Student: Which surface of the target does this nanobody cover?

Tutor: A mostly helical face, with adjoining loops, on the PRD domain of the GlcA/glcB genes antiterminator from Staphylococcus carnosus. Nothing here is measured; structures and binding effects alike are computed.

Student: The target is: EVRLTNEIINKSILIMEHDLKYKIDTNSIQYQRFIRHIQFLIRRLQKGEIIQVNDEFGNMLKAHYPLCYNIAVKIIKMMQQHLDVEVYEAELIYLTLHINHFTQQNEKN

The starting nanobody, the first incumbent, is: EVQLVESGGGLVQPGGSLTLSCAASGFIFSGGFRAWYRQAPGKKRELVAGVLEGGKVFYMDSVKGRFTISRDNAKNSVYLQMNSLRAEDTAVYYCAAIQIGHDFFQYWGQGTLVTVSS

Co-folded model of the target and the binder:
Amino acid sequence: EVRLTNEIINKSILIMEHDLKYKIDTNSIQYQRFIRHIQFLIRRLQKGEIIQVNDEFGNMLKAHYPLCYNIAVKIIKMMQQHLDVEVYEAELIYLTLHINHFTQQNEKN
Amino acid sequence: EVQLVESGGGLVQPGGSLTLSCAASGFIFSGGFRAWYRQAPGKKRELVAGVLEGGKVFYMDSVKGRFTISRDNAKNSVYLQMNSLRAEDTAVYYCAAIQIGHDFFQYWGQGTLVTVSS
């Protein structure tokens, strides 16, 4: 459980670094917030919890933040392989938003 | 603890204008998505307009050019300026906030009624 969660986290960071083209500071507050999001996402998937989302919101994120959306898709596909679960669109949408927030904070550097 | 309170609804004639306000109290991260949804009788709640952290905005097709969403981070408030109102805009309008944090939270206001009628 903890080992699997850490593996998912590490692979998520590698996906982000590759697509964003910079190295993520693992001591940053932004890193800590992202890690906690992943941990809660995994917990929801393992408990079979489903969250609701408006389809128009998802389409808006895909159109306005395609890089963040594509990163989220790669992470979700990786999670589905490791956890052998189906991940619903709502989690993809919220992960996209979290990645966008992460990039906005780093751009202030 | 987070509360969203809408105001500014009311009765207005076709072609008229209204400004809706949504004030938030309690702790809200500065990031995330702020939006207005509406629900007409017998219909599903639908996304009307939204504003993201970076300032990008979204409008449903039927309100483009008529409605303007804006955000005042200092007052922790979101506004919806509604112009050229039509009968089909009659609905309860809800303010929503989607937070970005370690957990997933979605907050809704109680709603404010907008009636467009002669």
């Amino acid at each position: 459980e903890v080992r699997l969660t850490n593996e998912i986290i590490n692979k998520s960071i590698l996906i982000m670094e590759h697509d964003l083209k910079y190295k993520i500071d693992t001591n940053s507050i932004q890193y800590q917030r992202f890690i906690r999001h992943i941990q809660f996402l995994i917990r929801r998937l393992q408990k079979g919890e489903i969250i609701q989302v408006n389809d128009e919101f998802g389409n808006m994120l895909k159109a306005h933040y395609p890089l963040c959306y594509n990163i989220a898709v790669k992470i979700i596909k990786m999670m589905q392989q490791h956890l052998d679960v189906e991940v619903y669109e709502a989690e993809l949408i919220y992960l996209t938003l979290h990645i966008n927030h992460f990039t906005q904070q780093n751009e202030k550097n | 603890e987070v509360q969203l309170v809408e105001s500014g609804g009311g009765l207005v004639q076709p072609g008229g204008s209204l400004t809706l306000s949504c004030a938030a109290s309690g702790f809200i991260f500065s990031g995330g998505f702020r939006a207005w949804y509406r629900q007409a009788p017998g219909k599903k709640r639908e996304l009307v307009a939204g504003v993201l952290e970076g300032g990008k905005v979204f409008y449903m097709d039927s309100v483009k050019g008529r409605f303007t969403i804006s955000r005042d981070n200092a007052k922790n408030s979101v506004y919806l300026q509604m112009n050229s109102l039509r009968a089909e805009d009659t609905a309860v309008y809800y303010c929503a906030a989607i937070q970005i944090g370690h957990d997933f939270f979605q907050y809704w206001g109680q709603g404010t009624l907008v009636t467009v009628s002669s």

Numbering is sequential along each chain. Does the F33I, H102R, Q106L design bind less well than the incumbent?

Tutor: Yes, it is predicted to. Originally, binder Phe33 rests on target Phe57 and Met60, His102 on target Arg36 and Phe40, and Gln106 hydrogen-bonds to target Tyr94. The variant cannot be placed reliably, and no single swap can be blamed.

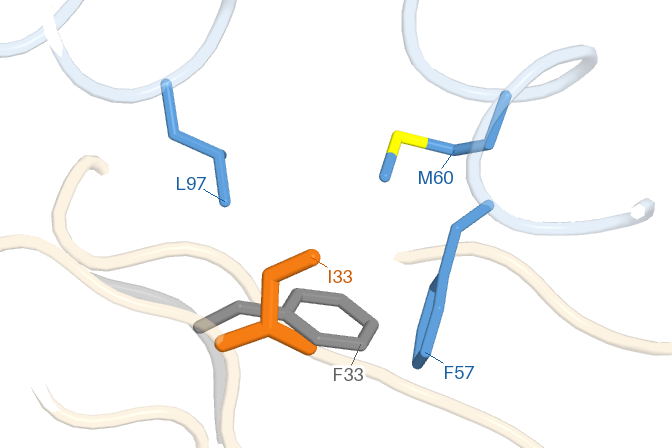
F33I near target Phe57, Met60 and Leu97, with the old side chain gray, the new orange and target residues blue. Here and below, any dashes link polar atoms that lie close in one sampled model; some don't hold up in repeat predictions, and the text doesn't count them.

Student: Does F58L bind more tightly or more loosely?

Tutor: More loosely, by prediction. Binder Phe58, in CDR2, leans on target Met60. With leucine no dependable pose emerges, suggesting that this arrangement needs the larger ring.

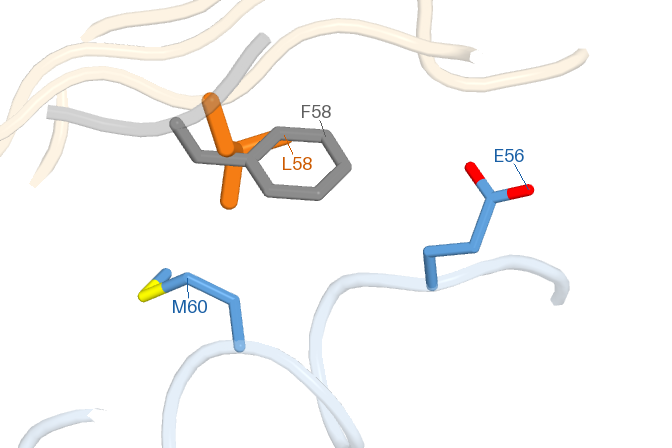
F58L near target Glu56 and Met60.

Student: True or false: H102L would favor binding.

Tutor: False; it is expected to weaken it. Binder His102, in CDR3, lies against target Arg36 and Phe40, which may suit a flat, polar ring. Leucine's placement is uncertain, and the starting design stays.

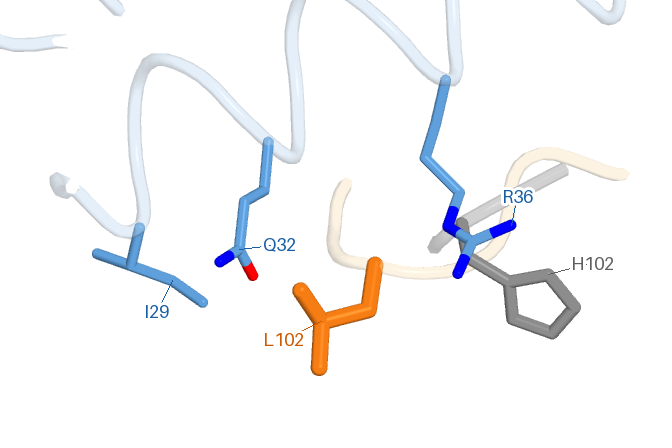
H102L near target Ile29, Gln32 and Arg36, with the old binder overlaid on the new pose.

Student: Does F104P bind less well than the incumbent?

Tutor: No, it is predicted to bind better, and is kept. Binder Phe104 touches target Ile51 and Tyr94, whereas proline finds no lasting partner, so contacts don't explain the gain. Proline restricts the backbone and may steady CDR3.

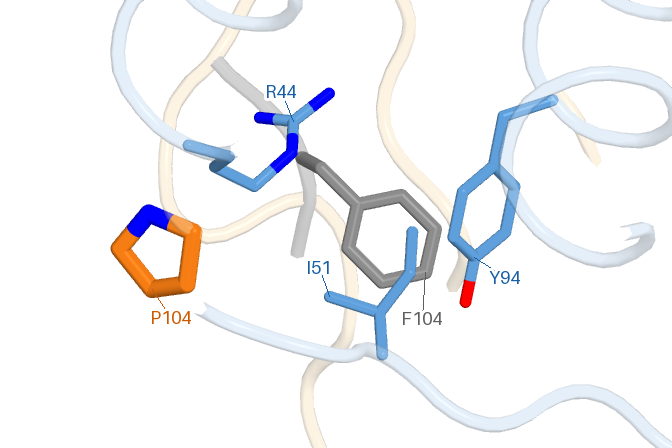
F104P near target Arg44, Ile51 and Tyr94.

Student: Is binding tighter or looser with I100F added?

Tutor: Tighter in the model, making this the incumbent. Binder Phe100 meets target Leu97, His98 and His101 just as isoleucine does, but its broad ring probably covers them better. Binder Tyr37 also gains a hydrogen bond to target Tyr94.

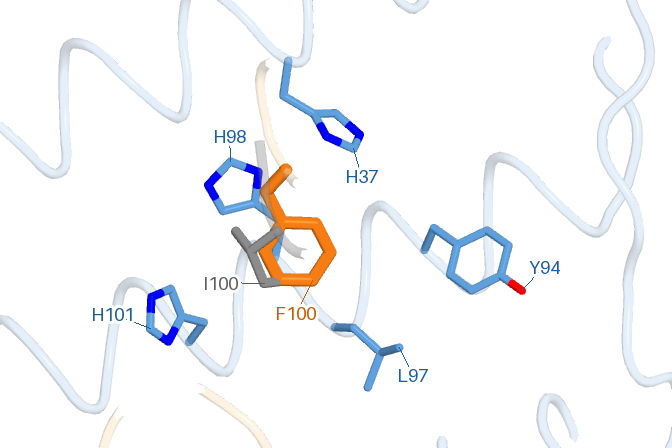
I100F among target His37, Tyr94, Leu97, His98 and His101.

Student: True or false: F33N would favor binding.

Tutor: False; predicted binding is far worse. Binder Phe33, in CDR1, now sits on target Phe57 and Leu97. Small, polar asparagine presumably suits that oily patch poorly, and no trustworthy pose results.

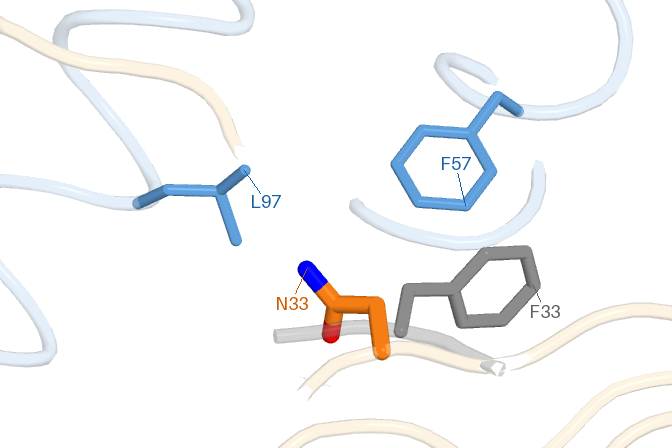
F33N near target Phe57 and Leu97, with the old binder overlaid on the new pose.

Student: Does F58V bind less well?

Tutor: No, about as well by prediction, so the incumbent stays. Binder Phe58 now spans target Phe57, Met60, Leu61, Tyr65 and Leu97; the smaller valine reaches Met60 and His64. The pose shifts, and new hydrogen bonds from the framework to target Asn54 and Glu56 may compensate.

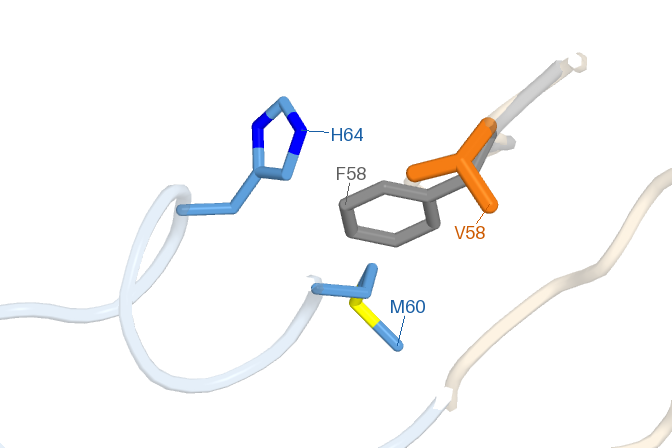
F58V near target Met60 and His64, with the old binder overlaid on the new pose.

Student: Does Q106Y tighten or loosen binding?

Tutor: Neither; computed binding is about the same, and the swap is dropped. Binder Gln106, in CDR3, only grazes target Ile51, Gln52 and Tyr94. Tyrosine settles on Ile51, but contacts elsewhere come and go, perhaps cancelling any benefit.

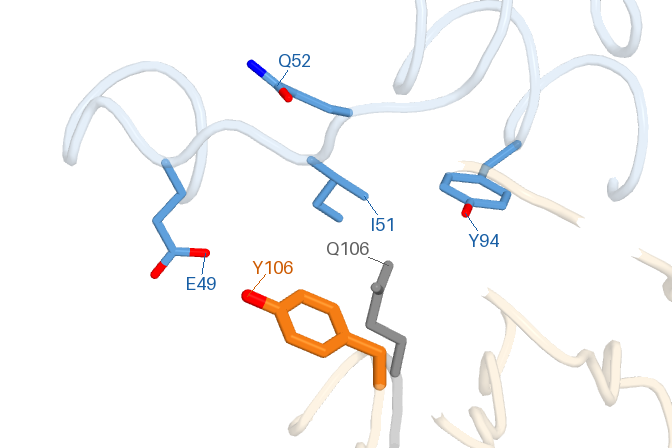
Q106Y near target Glu49, Ile51, Gln52 and Tyr94.

Student: True or false: G31D, F58L and H102R together would favor binding.

Tutor: False; predicted binding hardly changes, and the incumbent holds. Where binder Gly31 skims target Arg33, aspartate forms a salt bridge and also touches target His101. In the shifted pose, binder Leu58 trades the ring's hydrophobic contacts for target His64, while Arg102, like histidine, merely brushes target Phe40. Gains and losses may balance.

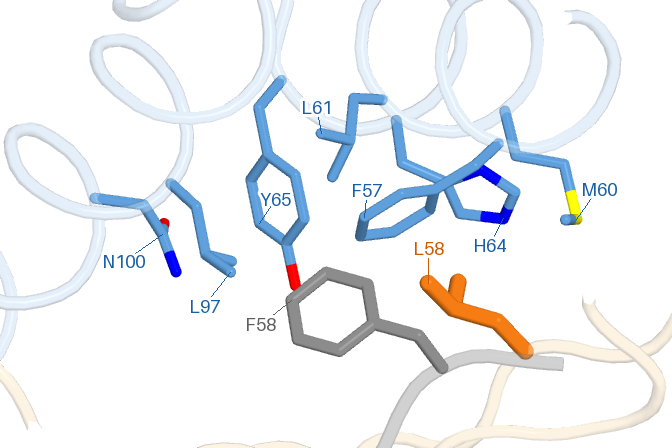
F58L near target Phe57, Met60, Leu61, His64 and Tyr65.

Student: Does the F33I, E53P, K56N design bind less well?

Tutor: No, it is modelled to bind better, and all three swaps carry forward. Binder Ile33 retains target Phe57 and Leu97. In CDR2, Glu53's salt bridge to target Arg33 gives way to proline lying on target Tyr65 and Leu97. Binder Lys56 touches Tyr65, whereas Asn56 hydrogen-bonds to target His64. The pose shifts, bringing binder Leu52 onto target Met60, His64 and Tyr65. CDR2 may fit more snugly, but no swap earns individual credit.

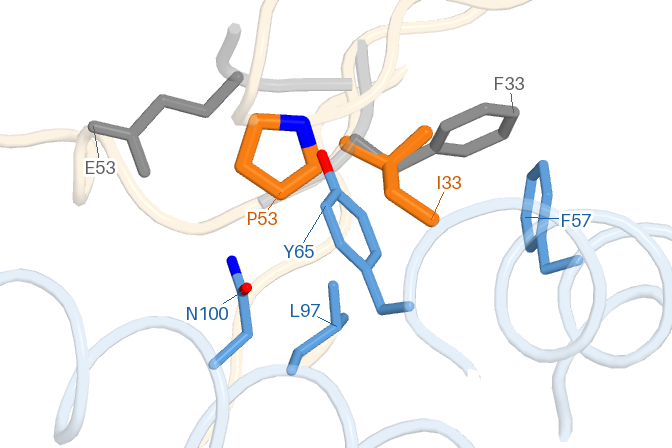
E53P and F33I near target Phe57, Tyr65 and Leu97, with the old binder overlaid on the new pose.

Student: Is G101H tighter or looser than that incumbent?

Tutor: Slightly looser, by prediction. Binder Gly101, in CDR3, lightly touches target His37, Phe40 and His98. Histidine holds no stable contact, apparently adding bulk for no return.

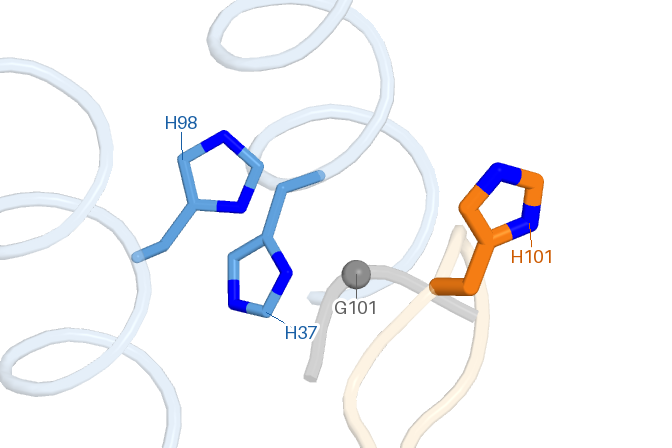
G101H near target His37 and His98.

Student: True or false: F58L would favor binding in this incumbent.

Tutor: True; the predicted gain is large, and the swap is kept. Binder Leu58 preserves the ring's contacts with target Phe57 and Met60 and adds Glu56, while binder Tyr37 gains a hydrogen bond to target Asn54. Since this swap hurts the starting design, its value probably depends on the reshaped surroundings and shifted pose.

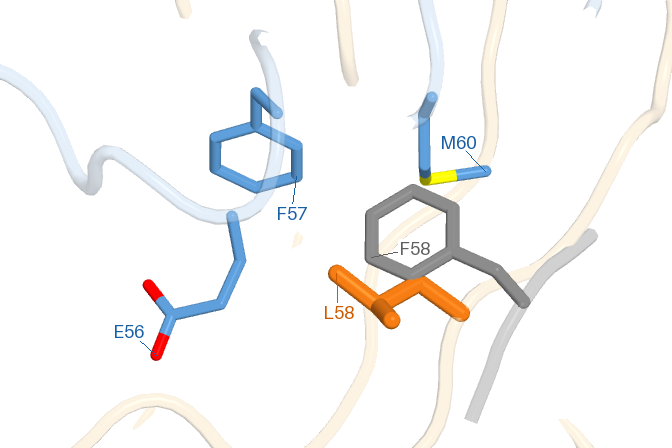
F58L near target Glu56, Phe57 and Met60.

Student: Does G101L bind less well?

Tutor: Yes, far less well in the model. Binder Gly101 now hydrogen-bonds through its backbone to target His37. Leucine instead touches target Arg33, and binder Phe105 loses target Arg44 and Ile51. A new salt bridge from binder Asp103 to Arg44 apparently cannot compensate. As with histidine, a side chain here seems to disturb the loop.

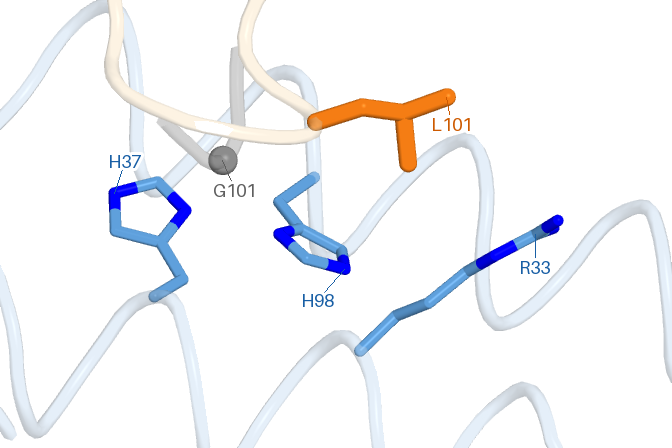
G101L near target Arg33, His37 and His98.

Student: Does F105A bind more tightly or more loosely?

Tutor: More loosely, as computed. Binder Phe105, in CDR3, covers target Arg44, Ile51 and Tyr94. Alanine scarcely reaches Tyr94, so its methyl group is probably too small for this surface.

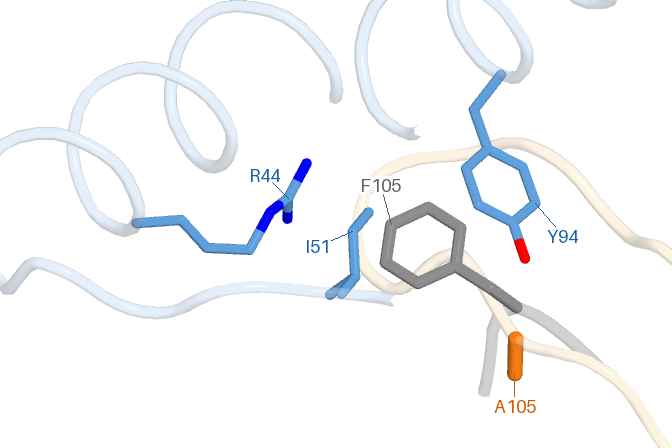
F105A near target Arg44, Ile51 and Tyr94.

Student: Which design is best overall?

Tutor: The one carrying F33I, E53P, K56N, F58L, I100F and F104P. It is predicted to bind far better than the start, with a confidently modelled interface.

Its sequence is: EVQLVESGGGLVQPGGSLTLSCAASGFIFSGGIRAWYRQAPGKKRELVAGVLPGGNVLYMDSVKGRFTISRDNAKNSVYLQMNSLRAEDTAVYYCAAIQFGHDPFQYWGQGTLVTVSS

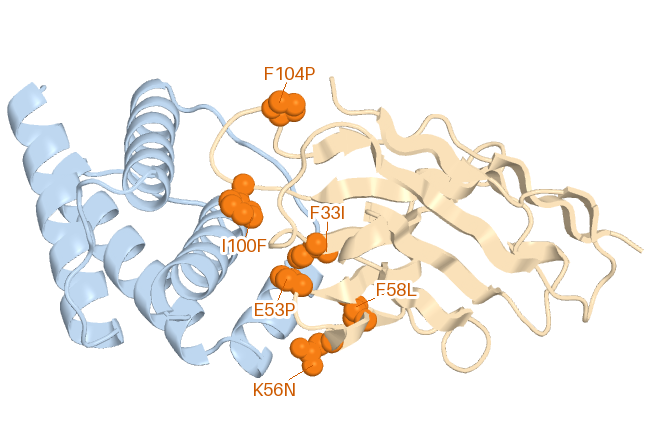
The final complex, with the target pale blue, the binder pale orange and changed side chains as orange spheres.

Student: What does this target want from a binder?

Tutor: The predictions favor hydrophobic cover for target Phe57, Met60, Tyr65 and Leu97, supplied by binder Ile33, Leu52, Pro53 and Leu58, though leucine at 58 helps only in the remodelled setting. In CDR3 they favor aromatic rings, Phe100 against target Leu97, His98 and His101 and Phe105 against target Arg44, Ile51 and Tyr94, along with glycine at 101 and proline at 104. Polar binder residues Tyr37, Asn56 and Gln106 add hydrogen bonds to target Asn54, His64 and Tyr94, respectively. In the binder, the predictions argue against a small polar residue at 33, bulk at 101, leucine at 102 and trimming the ring at 105.